A phenylalanine stands out among the serines and glycines on one strand-built face of the target, a DUF6299 domain-containing protein from Streptomyces. A helical minibinder of 74 residues is modelled against this face.

Target sequence: MSLRHVAGAVVGATLLLGAAPAAGASSDPYGRLTIDRIGHLTRGAITLSGTYRCLRSSGPVFVSSSVSQGDPRVRHGVGGSLAVCDGTRHRWTNSAGSYGMYRRGRAHVEATVMELSATGLPLPHFHAVRRQDVTLVRG

Starting binder sequence: DEKKKEIIKNGFKIAIGVLKASGEDELAEVFEKIAELDLKEQIESLENLFSVEKLTLQGITVINAMLVILKQQQ

The two are predicted to dock like this:
């Protein structure tokens, strides 16, 4: 039995995951992303919104958002939406069921404008990344 | 519907490829299993992944993107 059980690959993958692109790591000089300072809790749902801009893409582009409150390692996706990359500013709005997981007050939001391309290397292309605190309000 | 199944299949293929290329091998294996479920179960299973600690920004973004694709097929 070989003792060359490759734990290094698992550790390497963990390190890559921990070193994922930070906010503002974008190769699109036209990439912009804002997150509205107010998020909404309505009828068991959470809604986040903002604006974005991206110049062009060769595959589908998504505005993805997530929220955490309390433990920053526990992040819940708040839906996604398709993006239009035409160099002009657009609004995004994402919603997901909250199921009572979130309360009014400060929450940390991460959002991305990310392209999934099937051509070439299948790597994500981040047009924009934004992280900030928002205030969740009822309504 | 055969077009819906092809769109979903291609979406998972792309998502799994991105995850593997990003070093998300464990999440990619989970996606391979979810891809075999029916549409309703695919959506529920992906949404449940958000309870997993240590999801990366890349992982969350790919999960959300796949959910967009799946929900368009409902």
């Amino acid at each position: 039995m070989s003792l060359r059980h490759v734990a290094g690959a698992v550790v390497g993958a963990t390190l890559l995951l921990g070193a994922a692109p930070a906010a503002g790591a974008s190769s699109d000089p036209y990439g912009r992303l804002t997150i509205d300072r107010i998020g909404h809790l309505t009828r068991g749902a959470i809604t986040l919104s903002g604006t974005y801009r991206c110049l062009r893409s060769s595959g589908p582009v998504f505005v993805s958002s997530s929220v955490s409150q309390g433990d920053p390692r526990v992040r819940h996706g708040v839906g996604g939406s398709l993006a239009v990359c035409d160099g002009t500013r657009h609004r995004w709005t994402n919603s997901a069921g909250s199921y009572g997981m979130y309360r009014r007050g400060r929450a940390h939001v991460e959002a991305t404008v990310m392209e999934l391309s099937a051509t070439g290397l299948p790597l994500p292309h981040f047009h924009a990344v934004r992280r900030q605190d928002v205030t969740l309000v009822r309504g | 519907d055969e077009k819906k199944k092809e769109i979903i299949k291609n979406g998972f293929k792309i998502a799994i490829g991105v995850l593997k290329a990003s070093g998300e091998d464990e999440l990619a294996e989970v996606f391979e299993k979810i891809a075999e479920l029916d549409l309703k179960e695919q959506i529920e299973s992906l949404e449940n992944l958000f309870s997993v600690e240590k999801l990366t920004l890349q992982g969350i973004t790919v999960i959300n993107a796949m959910l967009v694709i799946l929900k368009q097929q409902q």

Every structure and binding outcome here comes from computation, not experiment. Each variant edits the template, the best binder so far, which stays unchanged unless stated.

## Variant 1: position 64

The edit is asparagine 64 to tyrosine, in binder helix 4. Asn64 hydrogen-bonds to target Ser64 and the backbone of Ser65 and Gly79. The variant is predicted to bind far less tightly than the template. No reliable pose emerges, perhaps because the ring cannot fit so close to the strands.

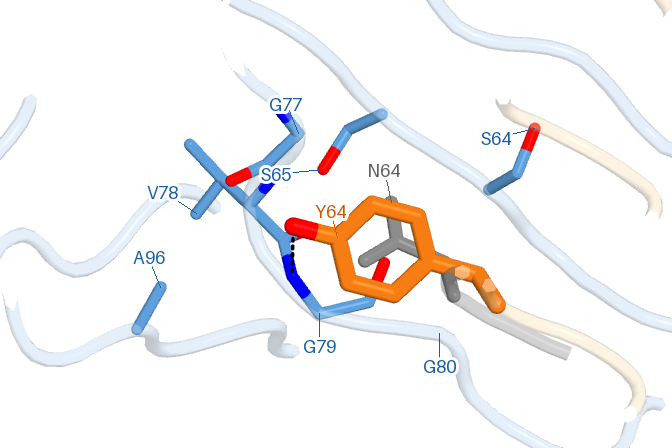
Asparagine 64 to tyrosine, with the old side chain gray, the new one orange, and target residues including Ser64, Ser65 and Gly79 blue. Here and below, any dashes link polar atoms that lie close in one sampled model; a bond that most other predictions lack is treated as absent in the text.

## Variant 2: position 64

Asparagine 64 to glutamate replaces the same hydrogen-bonding residue. By the model's reckoning, this is a weaker binder than the template. Glu64 keeps those partners and adds target Gly77 and Val78, but binder Thr61 loses its hydrogen bond to target Thr112, and binder Leu57 leaves target Glu110. The longer, charged side chain may unsettle helix 4.

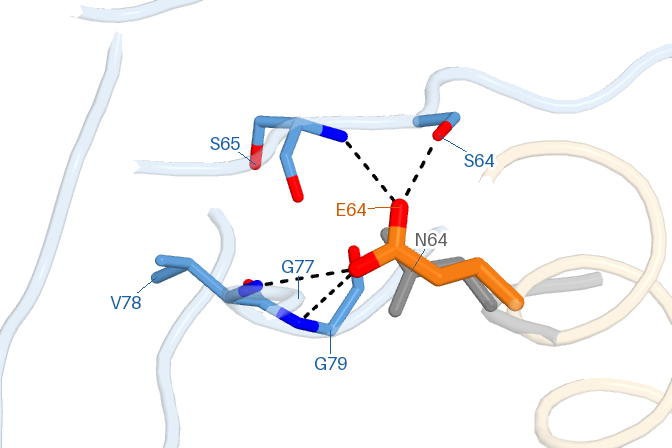
Asparagine 64 to glutamate, with target Ser64, Ser65, Val78 and Gly79.

## Variant 3: position 50

Phenylalanine 50 to leucine removes a helix 3 ring lying against target His76 and Gly77. With leucine installed, the binder is expected to prove inferior. Leu50 still meets Gly77 and hydrogen-bonds to His76 through its backbone, which may not repay the lost packing on that histidine.

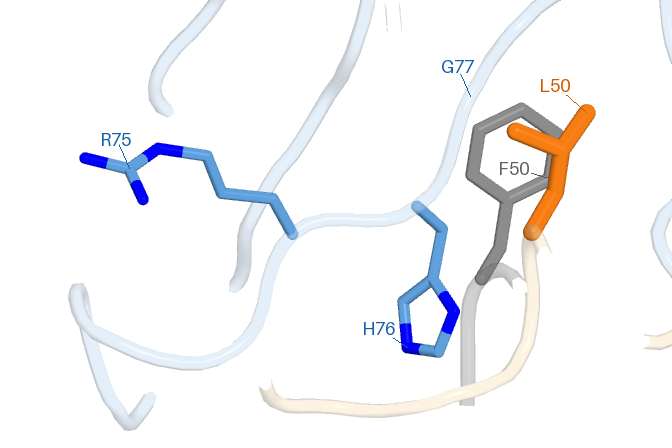
Phenylalanine 50 to leucine, with target Arg75, His76 and Gly77.

## Variant 4: position 23

Glycine 23 to arginine alters a binder loop residue with no lasting target contact. On this prediction, binding would be about the same. Arg23 also finds no steady partner, which probably explains the indifference.

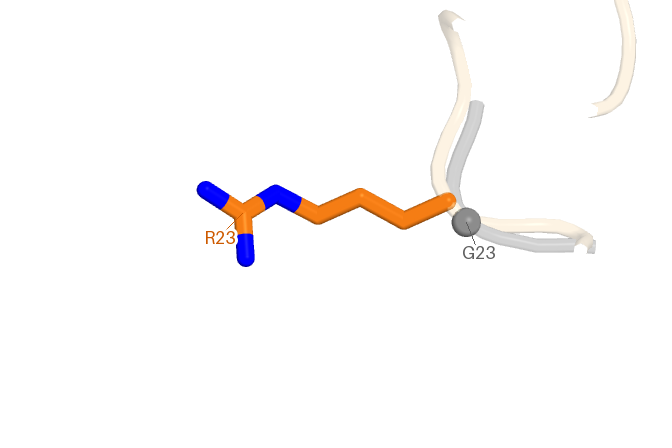
Glycine 23 to arginine, with no target residue near enough to draw.

## Variant 5: position 50

Phenylalanine 50 to asparagine again replaces the ring beside target His76 and Gly77. The variant is predicted to gain affinity and becomes the template. Asn50 rests on Gly77, and its backbone hydrogen-bonds to His76 and the Gly77 backbone. The backbone of binder Ser51 also bonds to His76. A short polar side chain may let the main chains approach more closely.

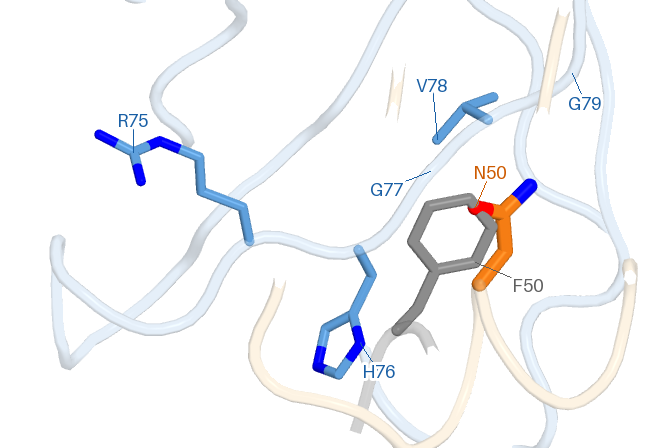
Phenylalanine 50 to asparagine, with target Arg75 through Gly79.

## Variant 6: position 55

Leucine 55 to proline changes a binder loop residue that grazes target Arg75. The modelled complex is less tight than the template's. The Pro55 backbone hydrogen-bonds to Arg75, but binder Asn64 loses its packing against target Ser64. Proline's rigidity may shift the following helix.

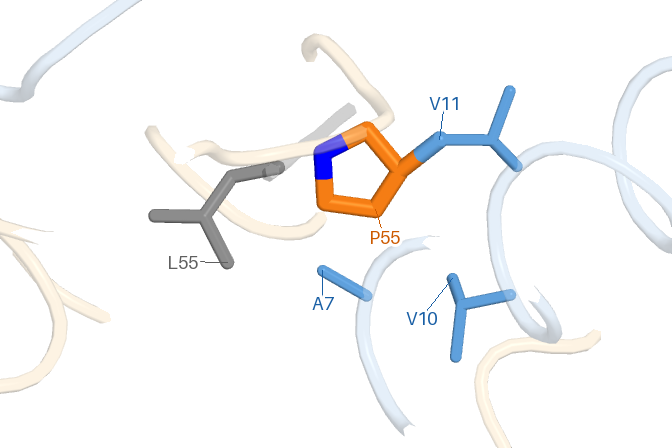
Leucine 55 to proline, with the old binder overlaid on the new pose and target Ala7, Val10 and Val11.

## Variant 7: position 57

Leucine 57 to threonine affects a helix 4 contact with target Thr112. The model rates the variant about as good a binder as the template. Thr57 touches target Ala23 and hydrogen-bonds to Glu110, plausibly an even trade.

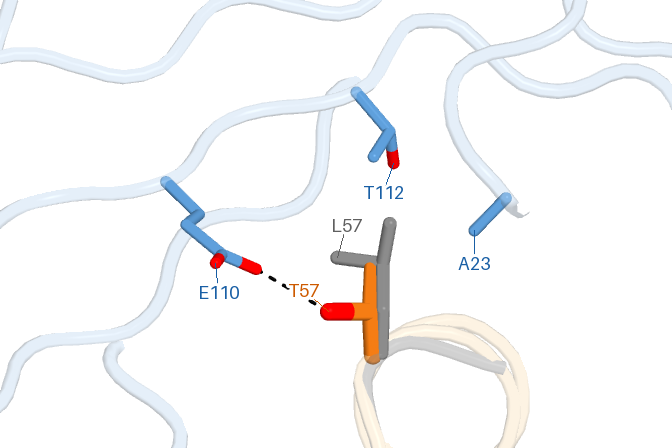
Leucine 57 to threonine, with the old binder overlaid on the new pose and target Ala23, Glu110 and Thr112.

## Variant 8: positions 18 and 52

Valine 18 to alanine, in helix 1, accompanies valine 52 to threonine, in helix 3. Val18 sits against target Pro122 and Pro124, while Val52 brushes target His76. With both installed, the binder is predicted to be superior, and both edits are carried forward. Ala18 keeps Pro124, and Thr52 remains marginal. Binder Ala21 now reaches target Pro122 and Leu123, and binder Ser51 reaches target Met101. Helix 1 may settle closer, although neither edit can be credited alone.

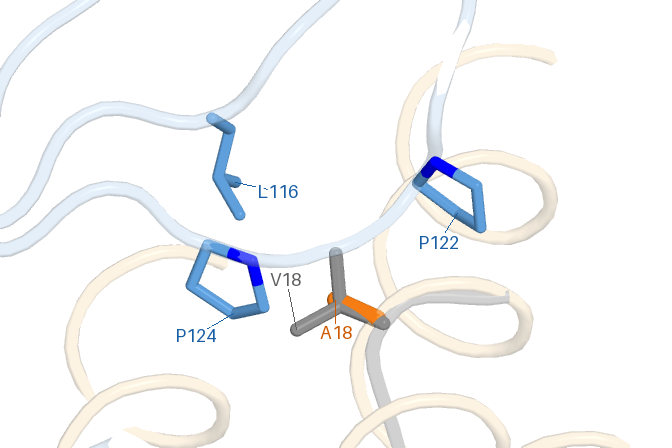
Valine 18 to alanine, with the old binder overlaid on the new pose and target Leu116, Pro122 and Pro124.

## Variant 9: positions 18 and 57

Alanine 18 to leucine and leucine 57 to methionine alter contacts with target Pro124 and Thr112, respectively. On this prediction, the pair would weaken binding. Met57 keeps Thr112 and Leu18 adds target Leu116 and Leu123, but binder Ala21 loses Leu123. Extra bulk may prop helix 1 away, though methionine could also contribute.

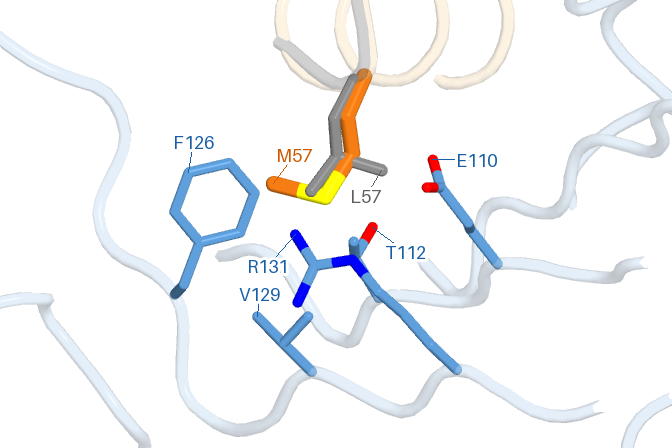
Leucine 57 to methionine, with target Glu110, Thr112 and Phe126.

## Variant 10: positions 18 and 26

Alanine 18 to glycine comes with glutamate 26 to lysine, in helix 2. Ala18 touches target Pro124, while Glu26 has no steady target partner. The variant is expected to lose affinity. Gly18 only skims target Pro122 and Pro124, binder Ala21 loses Pro122, and Lys26 stays unengaged. Lost packing or helix stability is a likely cause, though the charge reversal is not tested separately.

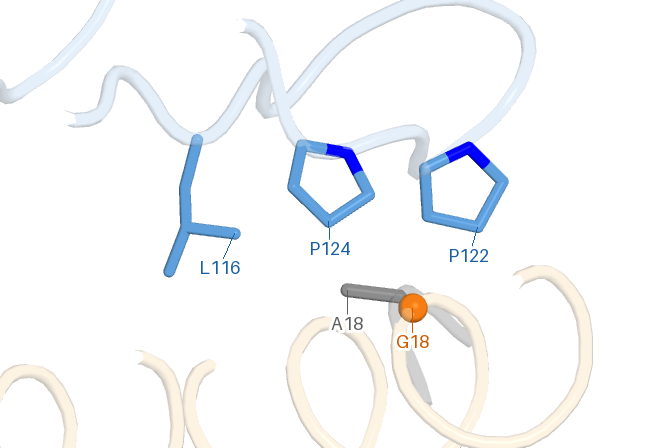
Alanine 18 to glycine, with target Leu116, Pro122 and Pro124.

## Variant 11: position 51

Serine 51 to arginine changes a helix 3 residue that touches target Met101 and bonds through its backbone to His76. The computed complex is tighter, and this variant becomes the template. Arg51 keeps those contacts and adds target Tyr99, probably through its longer reach. Binder Ile60 gains target Gly77, and binder Lys54 no longer lies near the like charge of target Arg73, which may also help.

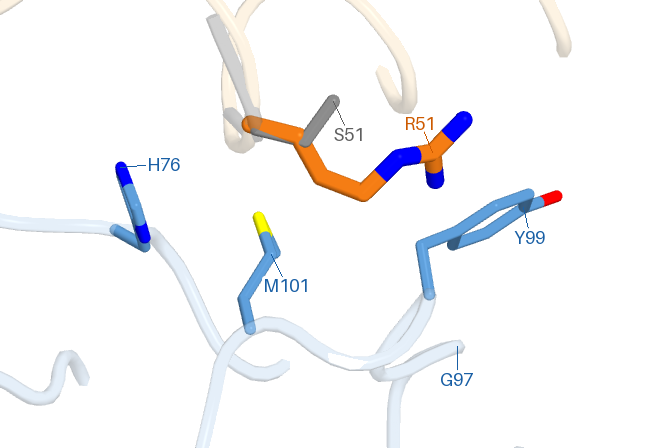
Serine 51 to arginine, with target His76, Tyr99 and Met101.

## Variant 12: positions 18 and 65

Alanine 18 to tyrosine is paired with alanine 65 to serine, in helix 4. The alanines touch target Pro124 and Phe62, respectively. By the model's reckoning, this is a weaker binder than the template. Tyr18 spreads over target Leu116 and Pro122 through Pro124 and bonds to the Ser117 backbone, while Ser65 keeps Phe62. These richer contacts do not explain the decline.

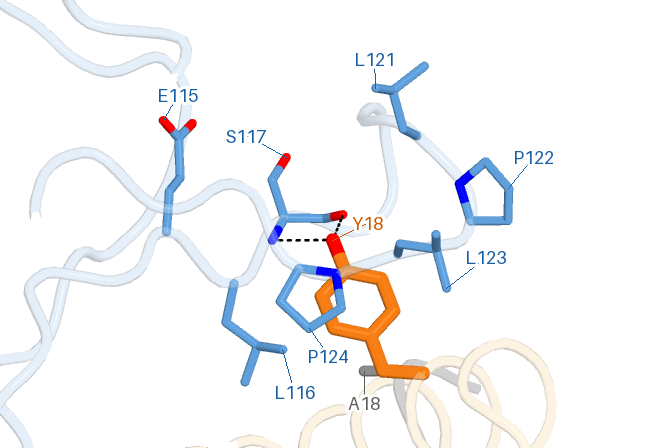
Alanine 18 to tyrosine, with target Leu116, Ser117 and Pro122 through Pro124.

## Variant 13: position 60

Isoleucine 60 to valine shortens a helix 4 side chain lying on target Ser66, Arg75 and Gly77. With valine installed, the binder is predicted to be roughly equivalent. Val60 retains only Ser66, suggesting that the other contacts contribute little.

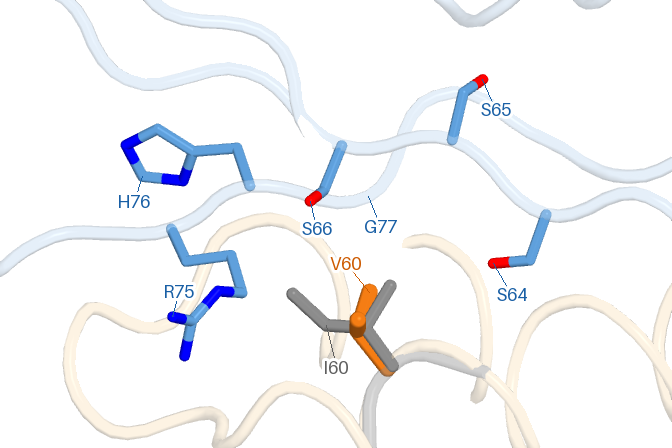
Isoleucine 60 to valine, with target Ser66, Arg75 and Gly77.

## Variant 14: positions 17 and 58

Glycine 17 to glutamate, in helix 1, joins glutamine 58 to lysine, in helix 4. The old residues scarcely reach target Pro122 and Phe126, respectively. On this prediction, binding would be little different. Both new side chains rest against those partners, apparently without net benefit.

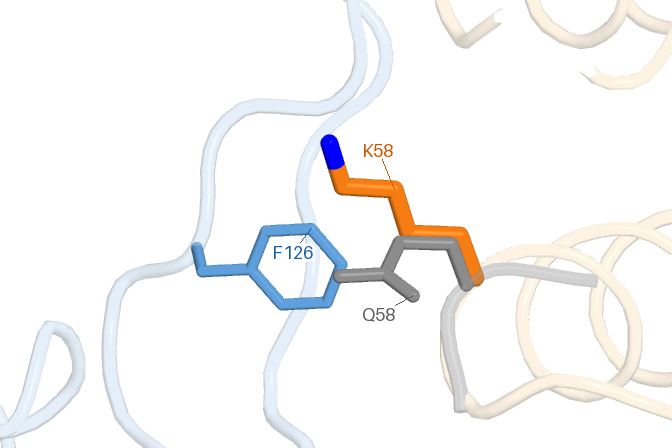
Glutamine 58 to lysine, with target Phe126.

## Variant 15: position 50

Asparagine 50 to glutamine lengthens the residue that sits on target Gly77 and pairs with its backbone. The variant is predicted to lose a great deal of affinity. Gln50 keeps these contacts, but binder Leu57 and Ile60 lose target Glu110 and Gly77, respectively. The extra length may shift the binder, though the contacts hardly explain so large a drop.

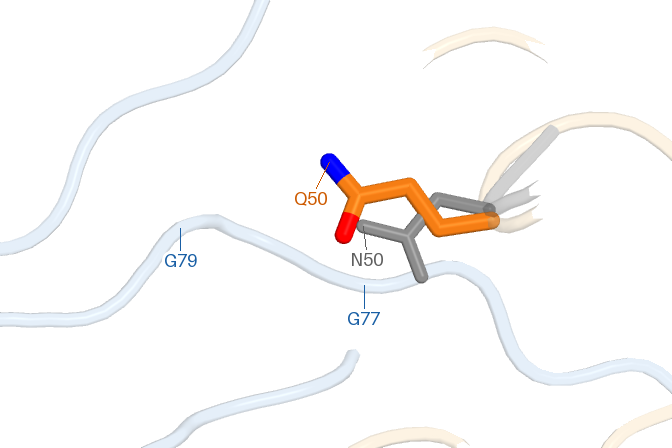
Asparagine 50 to glutamine, with the old binder overlaid on the new pose and target Gly77.

## Variant 16: position 50

Asparagine 50 to leucine swaps the amide beside target Gly77 for a hydrocarbon of similar size. The modelled variant binds far less tightly than the template. Leu50 touches Gly77, but its backbone bonds to target His76 instead, and binder Ile60 loses Gly77. Polarity therefore seems to matter alongside size.

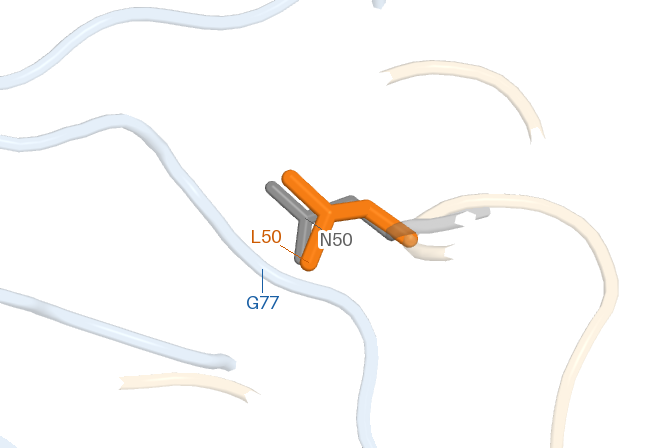
Asparagine 50 to leucine, with target Gly77.

## Variant 17: positions 51 and 65

Arginine 51 to valine comes with alanine 65 to tyrosine. Arg51 engages target His76, Tyr99 and Met101, and Ala65 touches target Phe62. The model rates this a much weaker binder than the template. Val51 loses the His76 hydrogen bond, while Tyr65 adds target Leu116. Binder Ala18 and Leu57 lose target Pro124 and Glu110, and binder Thr61 loses its bond to target Thr112. The ring may wedge the interface open, but either edit could be responsible.

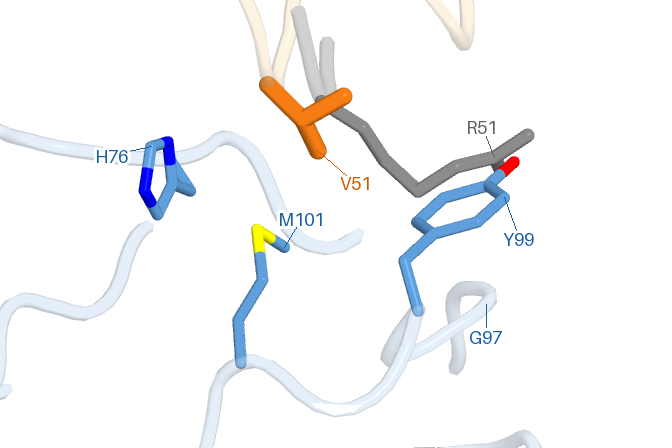
Arginine 51 to valine, with target His76, Tyr99 and Met101.

## Variant 18: position 50

Asparagine 50 to valine replaces the amide against target Gly77 with a branched hydrocarbon. With valine installed, the binder is expected to prove inferior. Val50 preserves the Gly77 contacts, but binder Ile60 and Asn64 lose packing against target Gly77 and Ser64, respectively. Branching near the backbone may disturb how helix 4 sits.

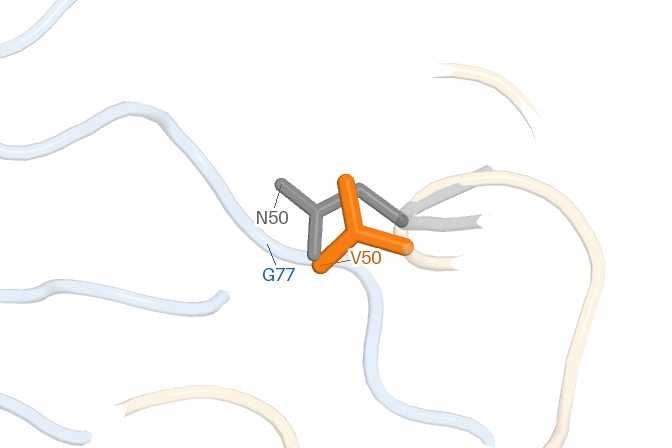
Asparagine 50 to valine, with target Gly77.

## The best design and what the predictions favor

Variant 11 is the best design, with far better predicted binding than the start. It carries valine 18 to alanine, phenylalanine 50 to asparagine, serine 51 to arginine and valine 52 to threonine.

Final binder sequence: DEKKKEIIKNGFKIAIGALKASGEDELAEVFEKIAELDLKEQIESLENLNRTEKLTLQGITVINAMLVILKQQQ

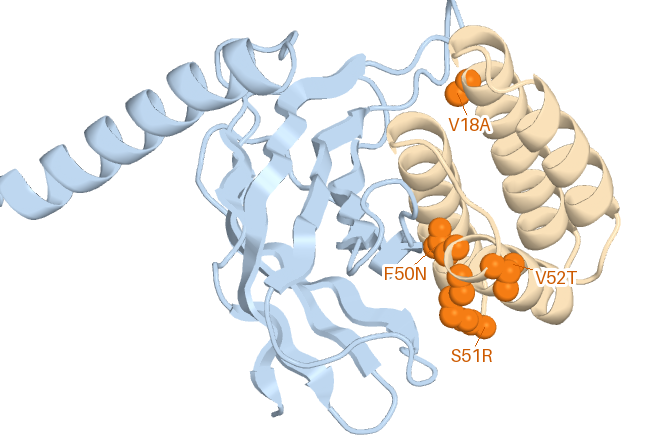
The final complex, with the target pale blue, the binder pale orange and side chains that differ from the start as orange spheres.

The predictions favor a binder that lies close against the target's strands. On helix 4, Asn64 and Thr61 supply hydrogen bonds around target Ser64 and Thr112, while nonpolar Ala65, Val68 and Ile69 cover target Phe62. On helix 3, they favor short, polar Asn50 against target Gly77 and long Arg51 against target Tyr99 and Met101. On helix 1, small Ala18 and Ala21 suit the target loop from Pro122 to Pro124, although position 18 is only ever edited alongside another.

Binder positions 17, 23, 57, 58 and 60 tolerate some change without predicted gain. The predictions disfavor tyrosine or glutamate at 64, longer or nonpolar side chains at 50, and proline at 55. Paired edits argue less firmly against glycine or bulky residues at 18, valine at 51, and serine or tyrosine at 65.